The starting design is an 83-residue helical minibinder that lays its second and third helices against a VapC family toxin from a type II toxin-antitoxin system of Actinomycetota. Structures and outcomes alike are computed, not measured, with each effect judged by comparing predicted interfaces.

Target: MRLLVDTQVLIWEVLDPARLSPAASAAIDREIEDQEPLGVSAFSLVEIAYAVEKASNPMTSLDRDRILLLLRDAEAPFEVLPVDMAVAAQVGRVPRSANADPGDRIIVATVEVHGLGLISADRKIPGMTKQEVIW

Starting design: GELEKKAKEAIKKRYEETVKEIRERLGDPDEADKVVQQFTKYYRRMMKKVSRLVKNGEGTKESLQKLVDAFNEFSEKLLDLIQ

Predicted starting complex, target first:
């Protein structure tokens, strides 16, 4: 495992891959070709659950279940990483983003603990970590 | 080889049947197209996995059948979600 995808990249990869940047799409394709699983934080599943519950959000329960089907499939290129004690303890060392998104700190803590690059479209994340950020 | 060809033919047949079933169950063409897009991407990855096993000298009858069975299982679960 060399790269983790954030929640939005996971959603786009599964539901609308045309929304991925050329660099993000190429990075995902390279990991699959090299038989490296793409990391996904378990917190991303929490974020997807909240997104489905929001009245204004276009994501449906079918969209969530299609993502979950792929994440549970043995031949799919994802591996879900827990928010364990090591990750939780690391969150406090991650600088807060300007918009104070607590999910960003958890995702960044995860890549720091596991020594991963991150695929993320969020322009604030590169300032939060020395890990590689691809977009 | 013959084993690779048979595995790819089995996966392709199930893919075509499943795409047809997706379009029949989802009356909205735009919704069906989105589900087909995801499924097509999964199909292409499985076809590449078949080729890779054979190229690496790991394409046994058992290993290729495992991929065929996995594709059939995913296809069935996907159809169960949409009905």
């Amino acid at each position: 495992m060399r790269l983790l995808v954030d929640t939005q990249v996971l959603i786009w990869e599964v539901l609308d891959p045309a929304r991925l940047s050329p660099a993000a799409s190429a990075a995902i394709d390279r990991e699959i070709e090299d038989q490296e699983p793409l990391g996904v934080s378990a917190f991303s599943l929490v974020e997807i659950a909240y997104a489905v519950e929001k009245a204004s959000n276009p994501m449906t329960s079918l969209d969530r279940d299609r993502i979950l089907l792929l994440l549970r499939d043995a031949e799919a290129p994802f591996e879900v990483l827990p928010v364990d004690m090591a990750v939780a303890a690391q969150v406090g060392r991650v600088p807060r983003s300007a918009n104070a998104d607590p999910g960003d700190r958890i995702i960044v803590a995860t890549v720091e603990v596991h020594g991963l690059g991150l695929i993320s479209a969020d322009r604030k994340i590169p300032g939060m970590t020395k890990q590689e950020v691809i977009w | 080889g013959e084993l690779e060809k048979k595995a790819k033919e089995a996966i392709k047949k199930r893919y075509e049947e499943t795409v047809k079933e997706i379009r029949e169950r989802l009356g909205d063409p735009d919704e069906a197209d989105k589900v087909v897009q995801q499924f097509t991407k999964y199909y292409r990855r499985m076809m590449k996995k078949v080729s890779r096993l054979v190229k690496n000298g790991e394409g046994t009858k058992e290993s290729l059948q495992k991929l065929v069975d996995a594709f059939n299982e995913f296809s069935e679960k996907l159809l169960d979600l949409i009905q």

Binder helix 2 runs from target R66, held by binder K34, V35 and Q38, past target D73 and E75 to target I32, E33 and Q35. Helix 3 lies alongside, gathering F74, K77, L78 and L81 around target L69. Each round makes substitutions in the template, the best design so far, and is compared with it.

## Round 1: K77I/L81F

K77I/L81F comes out far behind in the prediction. Both original side chains rest on target L69, and binder L81 also reaches target D65 and R66. The variant has no reliable pose, so crowding by the branched isoleucine or the larger ring is only a guess.

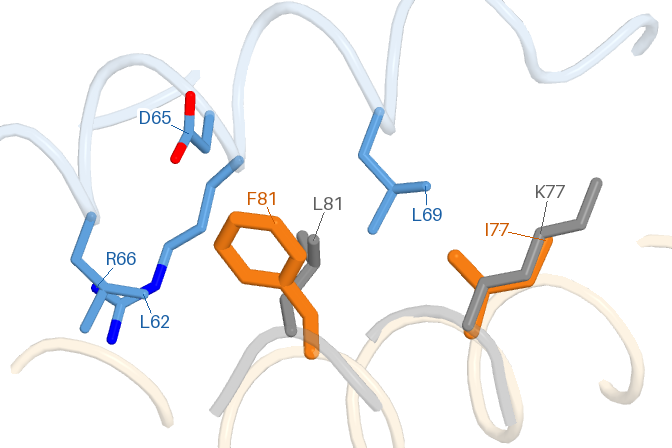
K77I/L81F near target D65, R66 and L69, with old side chains gray, new ones orange and target residues blue. Dashes in these pictures mark polar contacts in a single prediction; only those that persist from model to model count as bonds in the text.

## Round 2: K34D/Y42V

K34D/Y42V is predicted to be severely damaging. In the template, K34 hydrogen-bonds through its backbone to target R66, while Y42 lies against target L70 and D73 and hydrogen-bonds to the latter. Valine has neither that reach nor a hydroxyl, which may be why the variant cannot be placed with confidence.

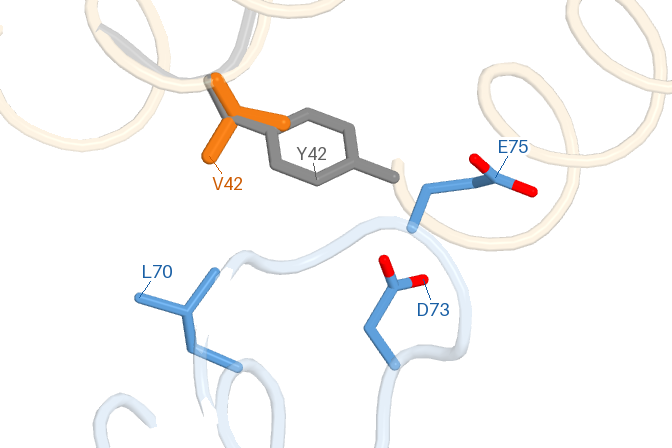
Y42V laid onto the template's pose, beside target L70, D73 and E75.

## Round 3: G1S/V35I/R45Y/K48L

G1S/V35I/R45Y/K48L comes out ahead in the prediction and becomes the template. Binder Y45 keeps the arginine's contacts with target I32 and P77 and adds A76. Binder L48 settles against target I32 and E33, where lysine had no lasting contact. Binder I35 meets target R66 as valine did, S1 stays out of the interface, and binder A70 now touches target E75. Better nonpolar cover around target I32 is a plausible reason, though the four substitutions share the credit.

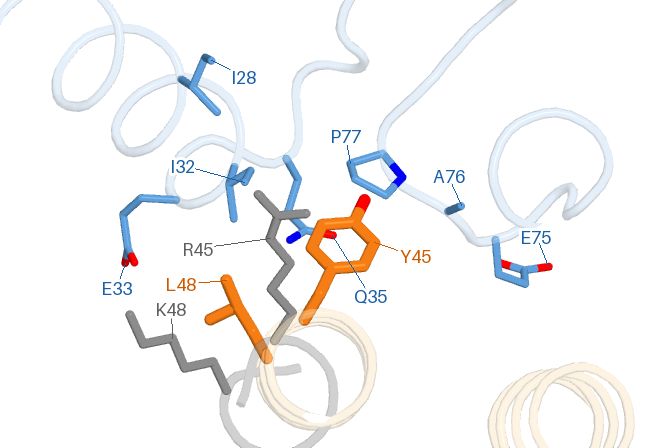
R45Y/K48L with target I32, E33, Q35, A76 and P77.

## Round 4: M46E/L78I

With M46E/L78I, the prediction falls far behind, and no dependable pose emerges. Binder M46 leans on target E75, so a glutamate would probably bring two negative charges together. Isoleucine may also fit target L69 less well than binder L78 does.

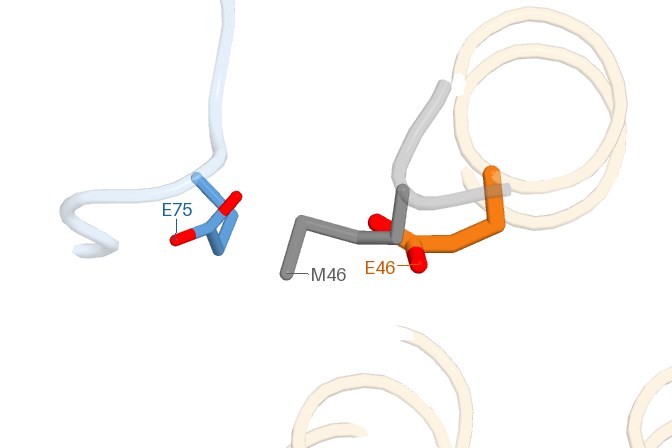
M46E beside target E75.

## Round 5: Q37L/F39L

Q37L/F39L is predicted to be advantageous, and both substitutions are carried forward. Binder L37 sits on target P17 as the glutamine did, and leucine may be a better partner for that nonpolar ring. Neither residue at binder position 39 has a steady target contact, so any effect there is presumably indirect. Binder Q38 loses its contact with target L70, and the contacts alone do not explain the gain.

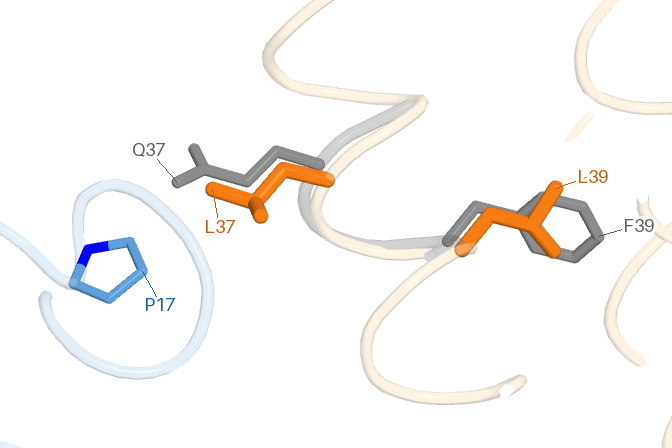
Q37L/F39L with target P17.

## Round 6: Y45R/L48K

Restoring two starting residues with Y45R/L48K leaves the design far behind in the prediction. The template's Y45 and L48 together cover target I32, E33, Q35, A76 and P77. In the variant the pose shifts, R45 forms a salt bridge with target E75 instead, and K48 disengages. The new charge pair apparently cannot replace the lost packing.

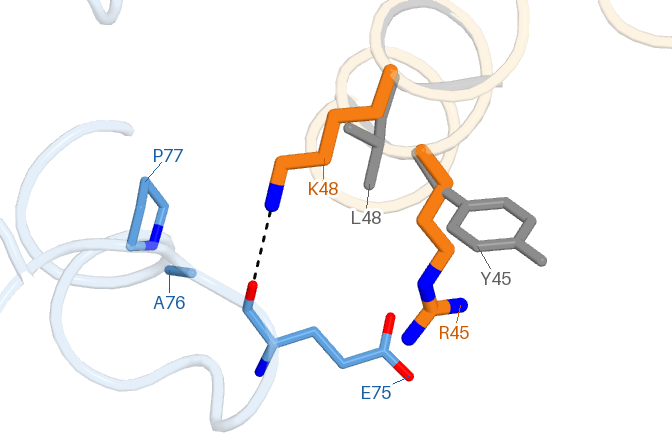
Y45R/L48K near target E75, A76 and P77, with the old binder laid onto the new pose.

## Round 7: A70G/L78A

A70G/L78A is predicted to be very damaging. Both substitutions trim helix 3 where it meets the target, at E75 and L69 respectively, and the variant's placement is uncertain. Glycine also tends to loosen helices, so packing and stability may both suffer.

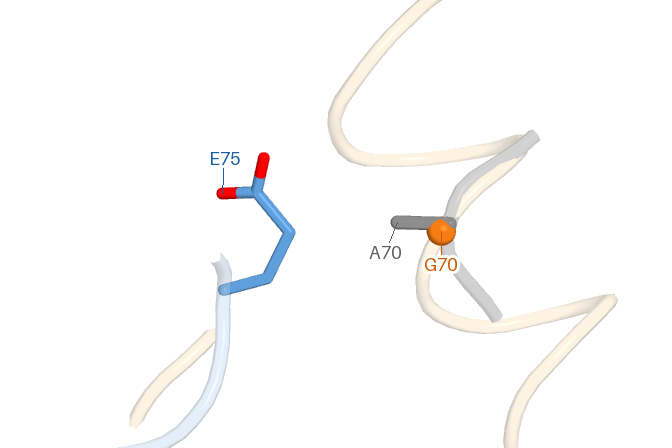
A70G beside target E75.

## Round 8: L48N/K49H

The prediction puts L48N/K49H behind the template. Binder N48 only grazes target I32, E33 and Q35, which leucine covered. Binder H49 turns to target Q35, giving up lysine's salt bridge to target E75 and its hydrogen bond to that residue's backbone. A new hydrogen bond from binder Y45 to target Q35 seems too little compensation.

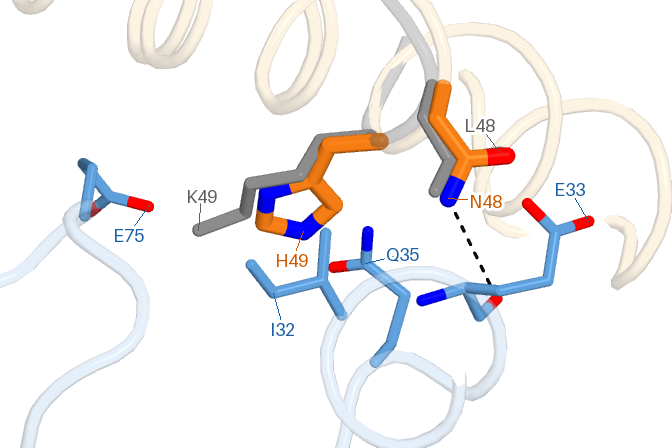
L48N/K49H with target I32, E33, Q35 and E75.

## Round 9: K34E/R52D

K34E/R52D is predicted to be tolerated, with no real gain, so the template stays. Binder E34 keeps the hydrogen bond to target R66, understandably, since it comes from the binder's backbone. Binder D52 still touches target Q35 but loses arginine's hydrogen bond to the backbone of target E33. Neither positive charge appears essential.

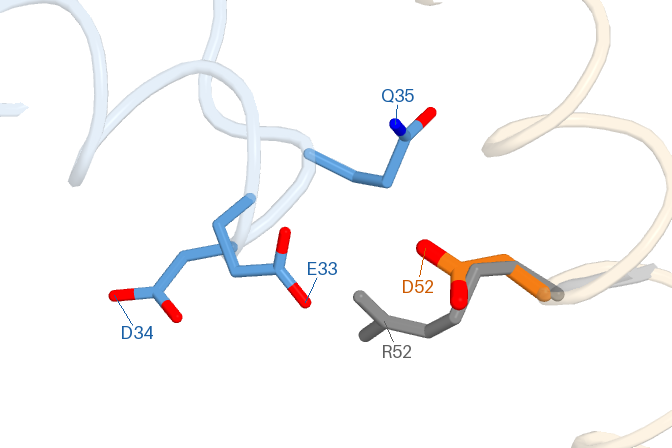
R52D near target E33, D34 and Q35.

## Round 10: Y45E/K49P

Y45E/K49P lands far behind in the prediction, without a trustworthy pose. Glutamate puts a charge where the ring covered target I32, A76 and P77. Proline cannot make lysine's bonds to target E75 and is likely to distort helix 2. Either could account for the loss.

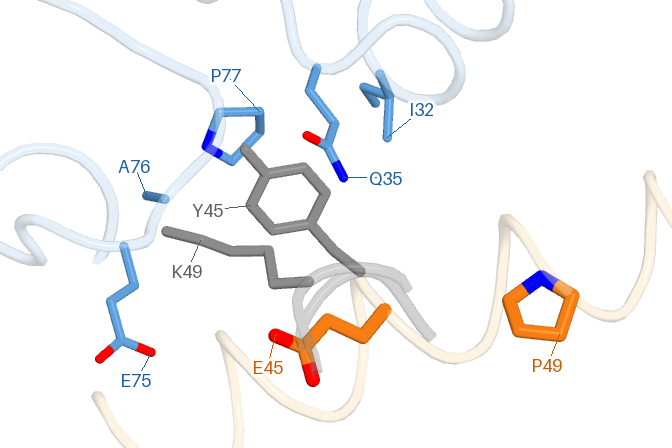
Y45E/K49P with target I32, E75, A76 and P77.

## Round 11: R52Y/L81Y

R52Y/L81Y is predicted to be damaging. Binder Y52 keeps only the contact with target Q35, while Y81 stays on target D65 but trades target R66 for L69. A few contacts appear elsewhere, but binder L48 leaves target I32. Since position 52 accepted aspartate, the bulkier residue at 81 is the likelier cause.

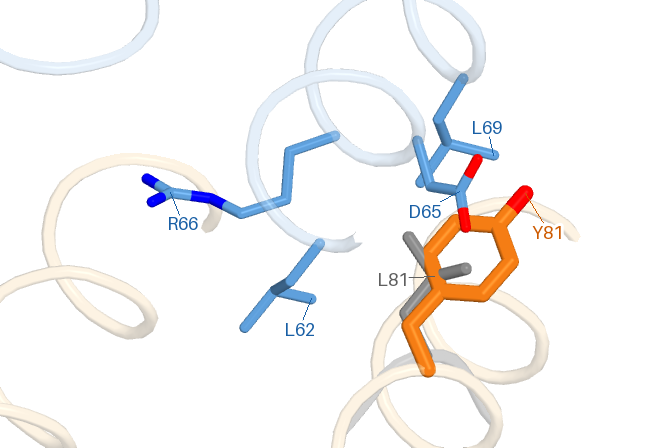
L81Y among target L62, D65, R66 and L69.

## Round 12: K34H/R52F

K34H/R52F comes out about level in the prediction and is not kept. Binder H34 retains the backbone hydrogen bond to target R66, and F52 rests on target Q35. Binder L48 leaves target I32 here too, so that loss alone probably does not explain round 11. With two replacements now tolerated at binder position 34, Y42V looks the more likely problem in round 2.

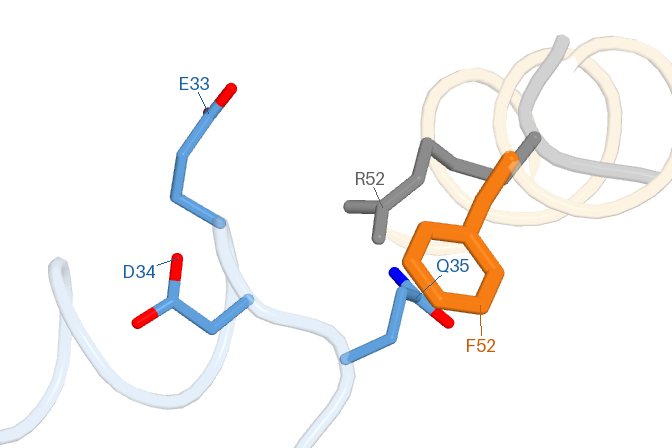
R52F near target E33, D34 and Q35.

## Round 13: K41E/Y45N/F74M/L78V

K41E/Y45N/F74M/L78V is predicted to be heavily damaging and yields no credible pose. Binder K41 pairs with target E13, which glutamate would be expected to repel. The other substitutions shrink side chains covering target I32 and P77 on one side and target L69 and L70 on the other. Their effects cannot be separated.

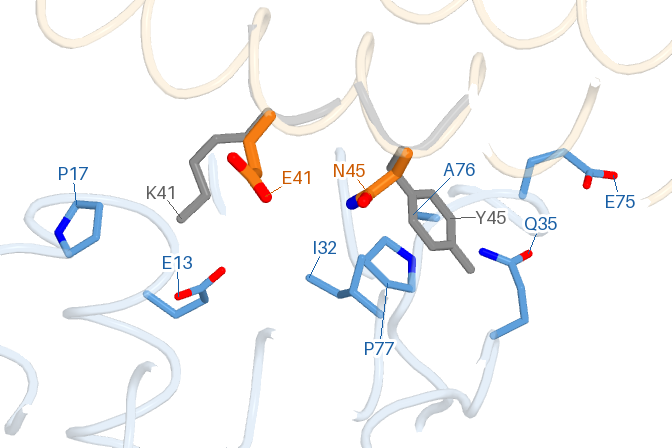
K41E/Y45N laid onto the template's pose, near target E13, I32, A76 and P77.

## Round 14: I35D/Q38E

I35D/Q38E drops far behind in the prediction. Binder D35 and E31 both gain salt bridges to target R66, but isoleucine's packing goes, and binder E38 touches target R66 and L70 without glutamine's hydrogen bonds. Binder K34 loses its backbone bond and, while pairing with target D63, brings its positive charge near target R66. That arginine seems better served by packing and hydrogen bonds than by added acids.

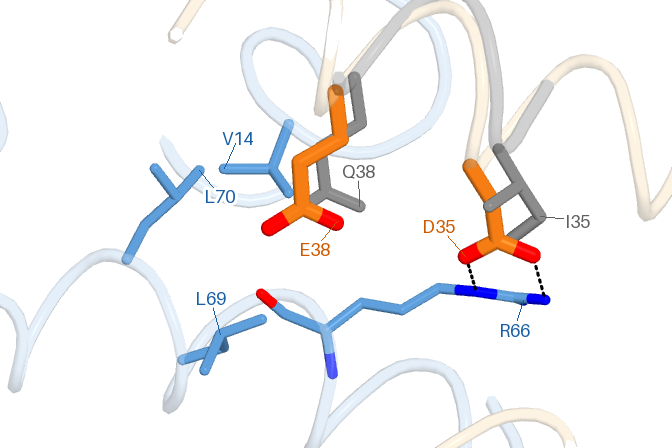
I35D/Q38E with target V14, R66, L69 and L70.

## Round 15: L67I/L78A

L67I/L78A comes out behind in the prediction. Binder I67 still meets target E75, but A78 scarcely reaches target L69, which suggests that lost leucine packing is the cost. The same alanine fared much worse alongside A70G in round 7, hinting that the glycine did harm of its own.

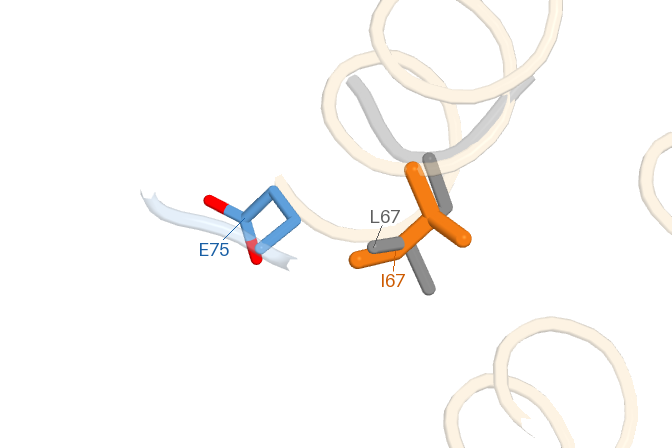
L67I beside target E75.

## Round 16: E31L/L48R

E31L/L48R is predicted to be strongly damaging. Binder position 31 has no lasting target contact before or after. Binder R48 only brushes target I32, losing leucine's hold on target E33 and Q35, and the pose moves. As with lysine and asparagine, a polar side chain seems a poor fit here.

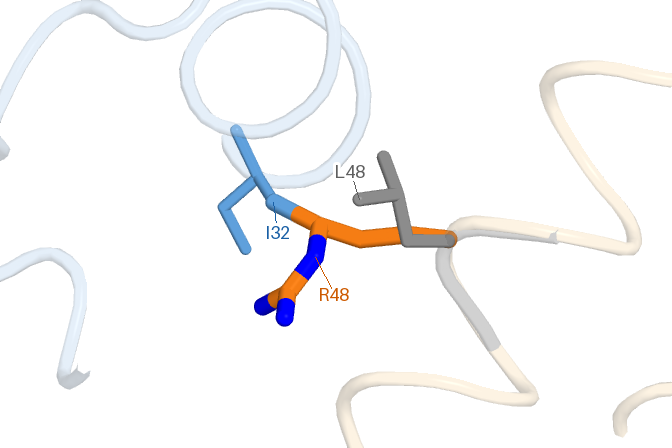
L48R near target I32, with the old binder laid onto the new pose.

## What the target wants

The best design is the round 5 template, G1S/V35I/Q37L/F39L/R45Y/K48L, which comes out far ahead of the start and has a confidently predicted interface.

Final design: SELEKKAKEAIKKRYEETVKEIRERLGDPDEADKIVLQLTKYYRYMMLKVSRLVKNGEGTKESLQKLVDAFNEFSEKLLDLIQ

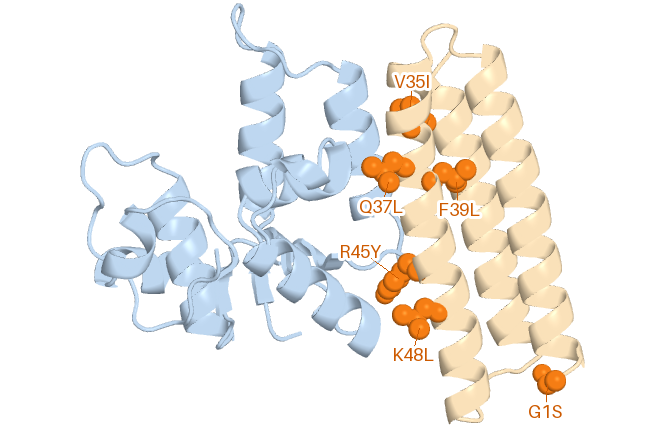
The final complex, with the target pale blue, the binder pale orange and side chains that differ from the start as orange spheres.

Substitutions always came in groups, so preferences at single positions are inferences. The predictions favor nonpolar cover on two patches: an aromatic at binder position 45 and leucine at 48 over the surface around target I32 and P77, and binder F74, L78 and L81 along the target helix from D65 to L70. Leucine at binder position 37 appears to suit target P17.

They also favor keeping the polar anchors: binder Q38 to target R66, K41 to target E13, Y42 to target D73 and K49 to target E75, backed by nonpolar residues at binder positions 35 and 46. Binder positions 34 and 52 accept varied side chains. The predictions disfavor acids at binder positions 35, 38, 41, 45 and 46, polar residues at 48, smaller or beta-branched ones at 78, aromatics at 81, and glycine or proline within the contacting helices.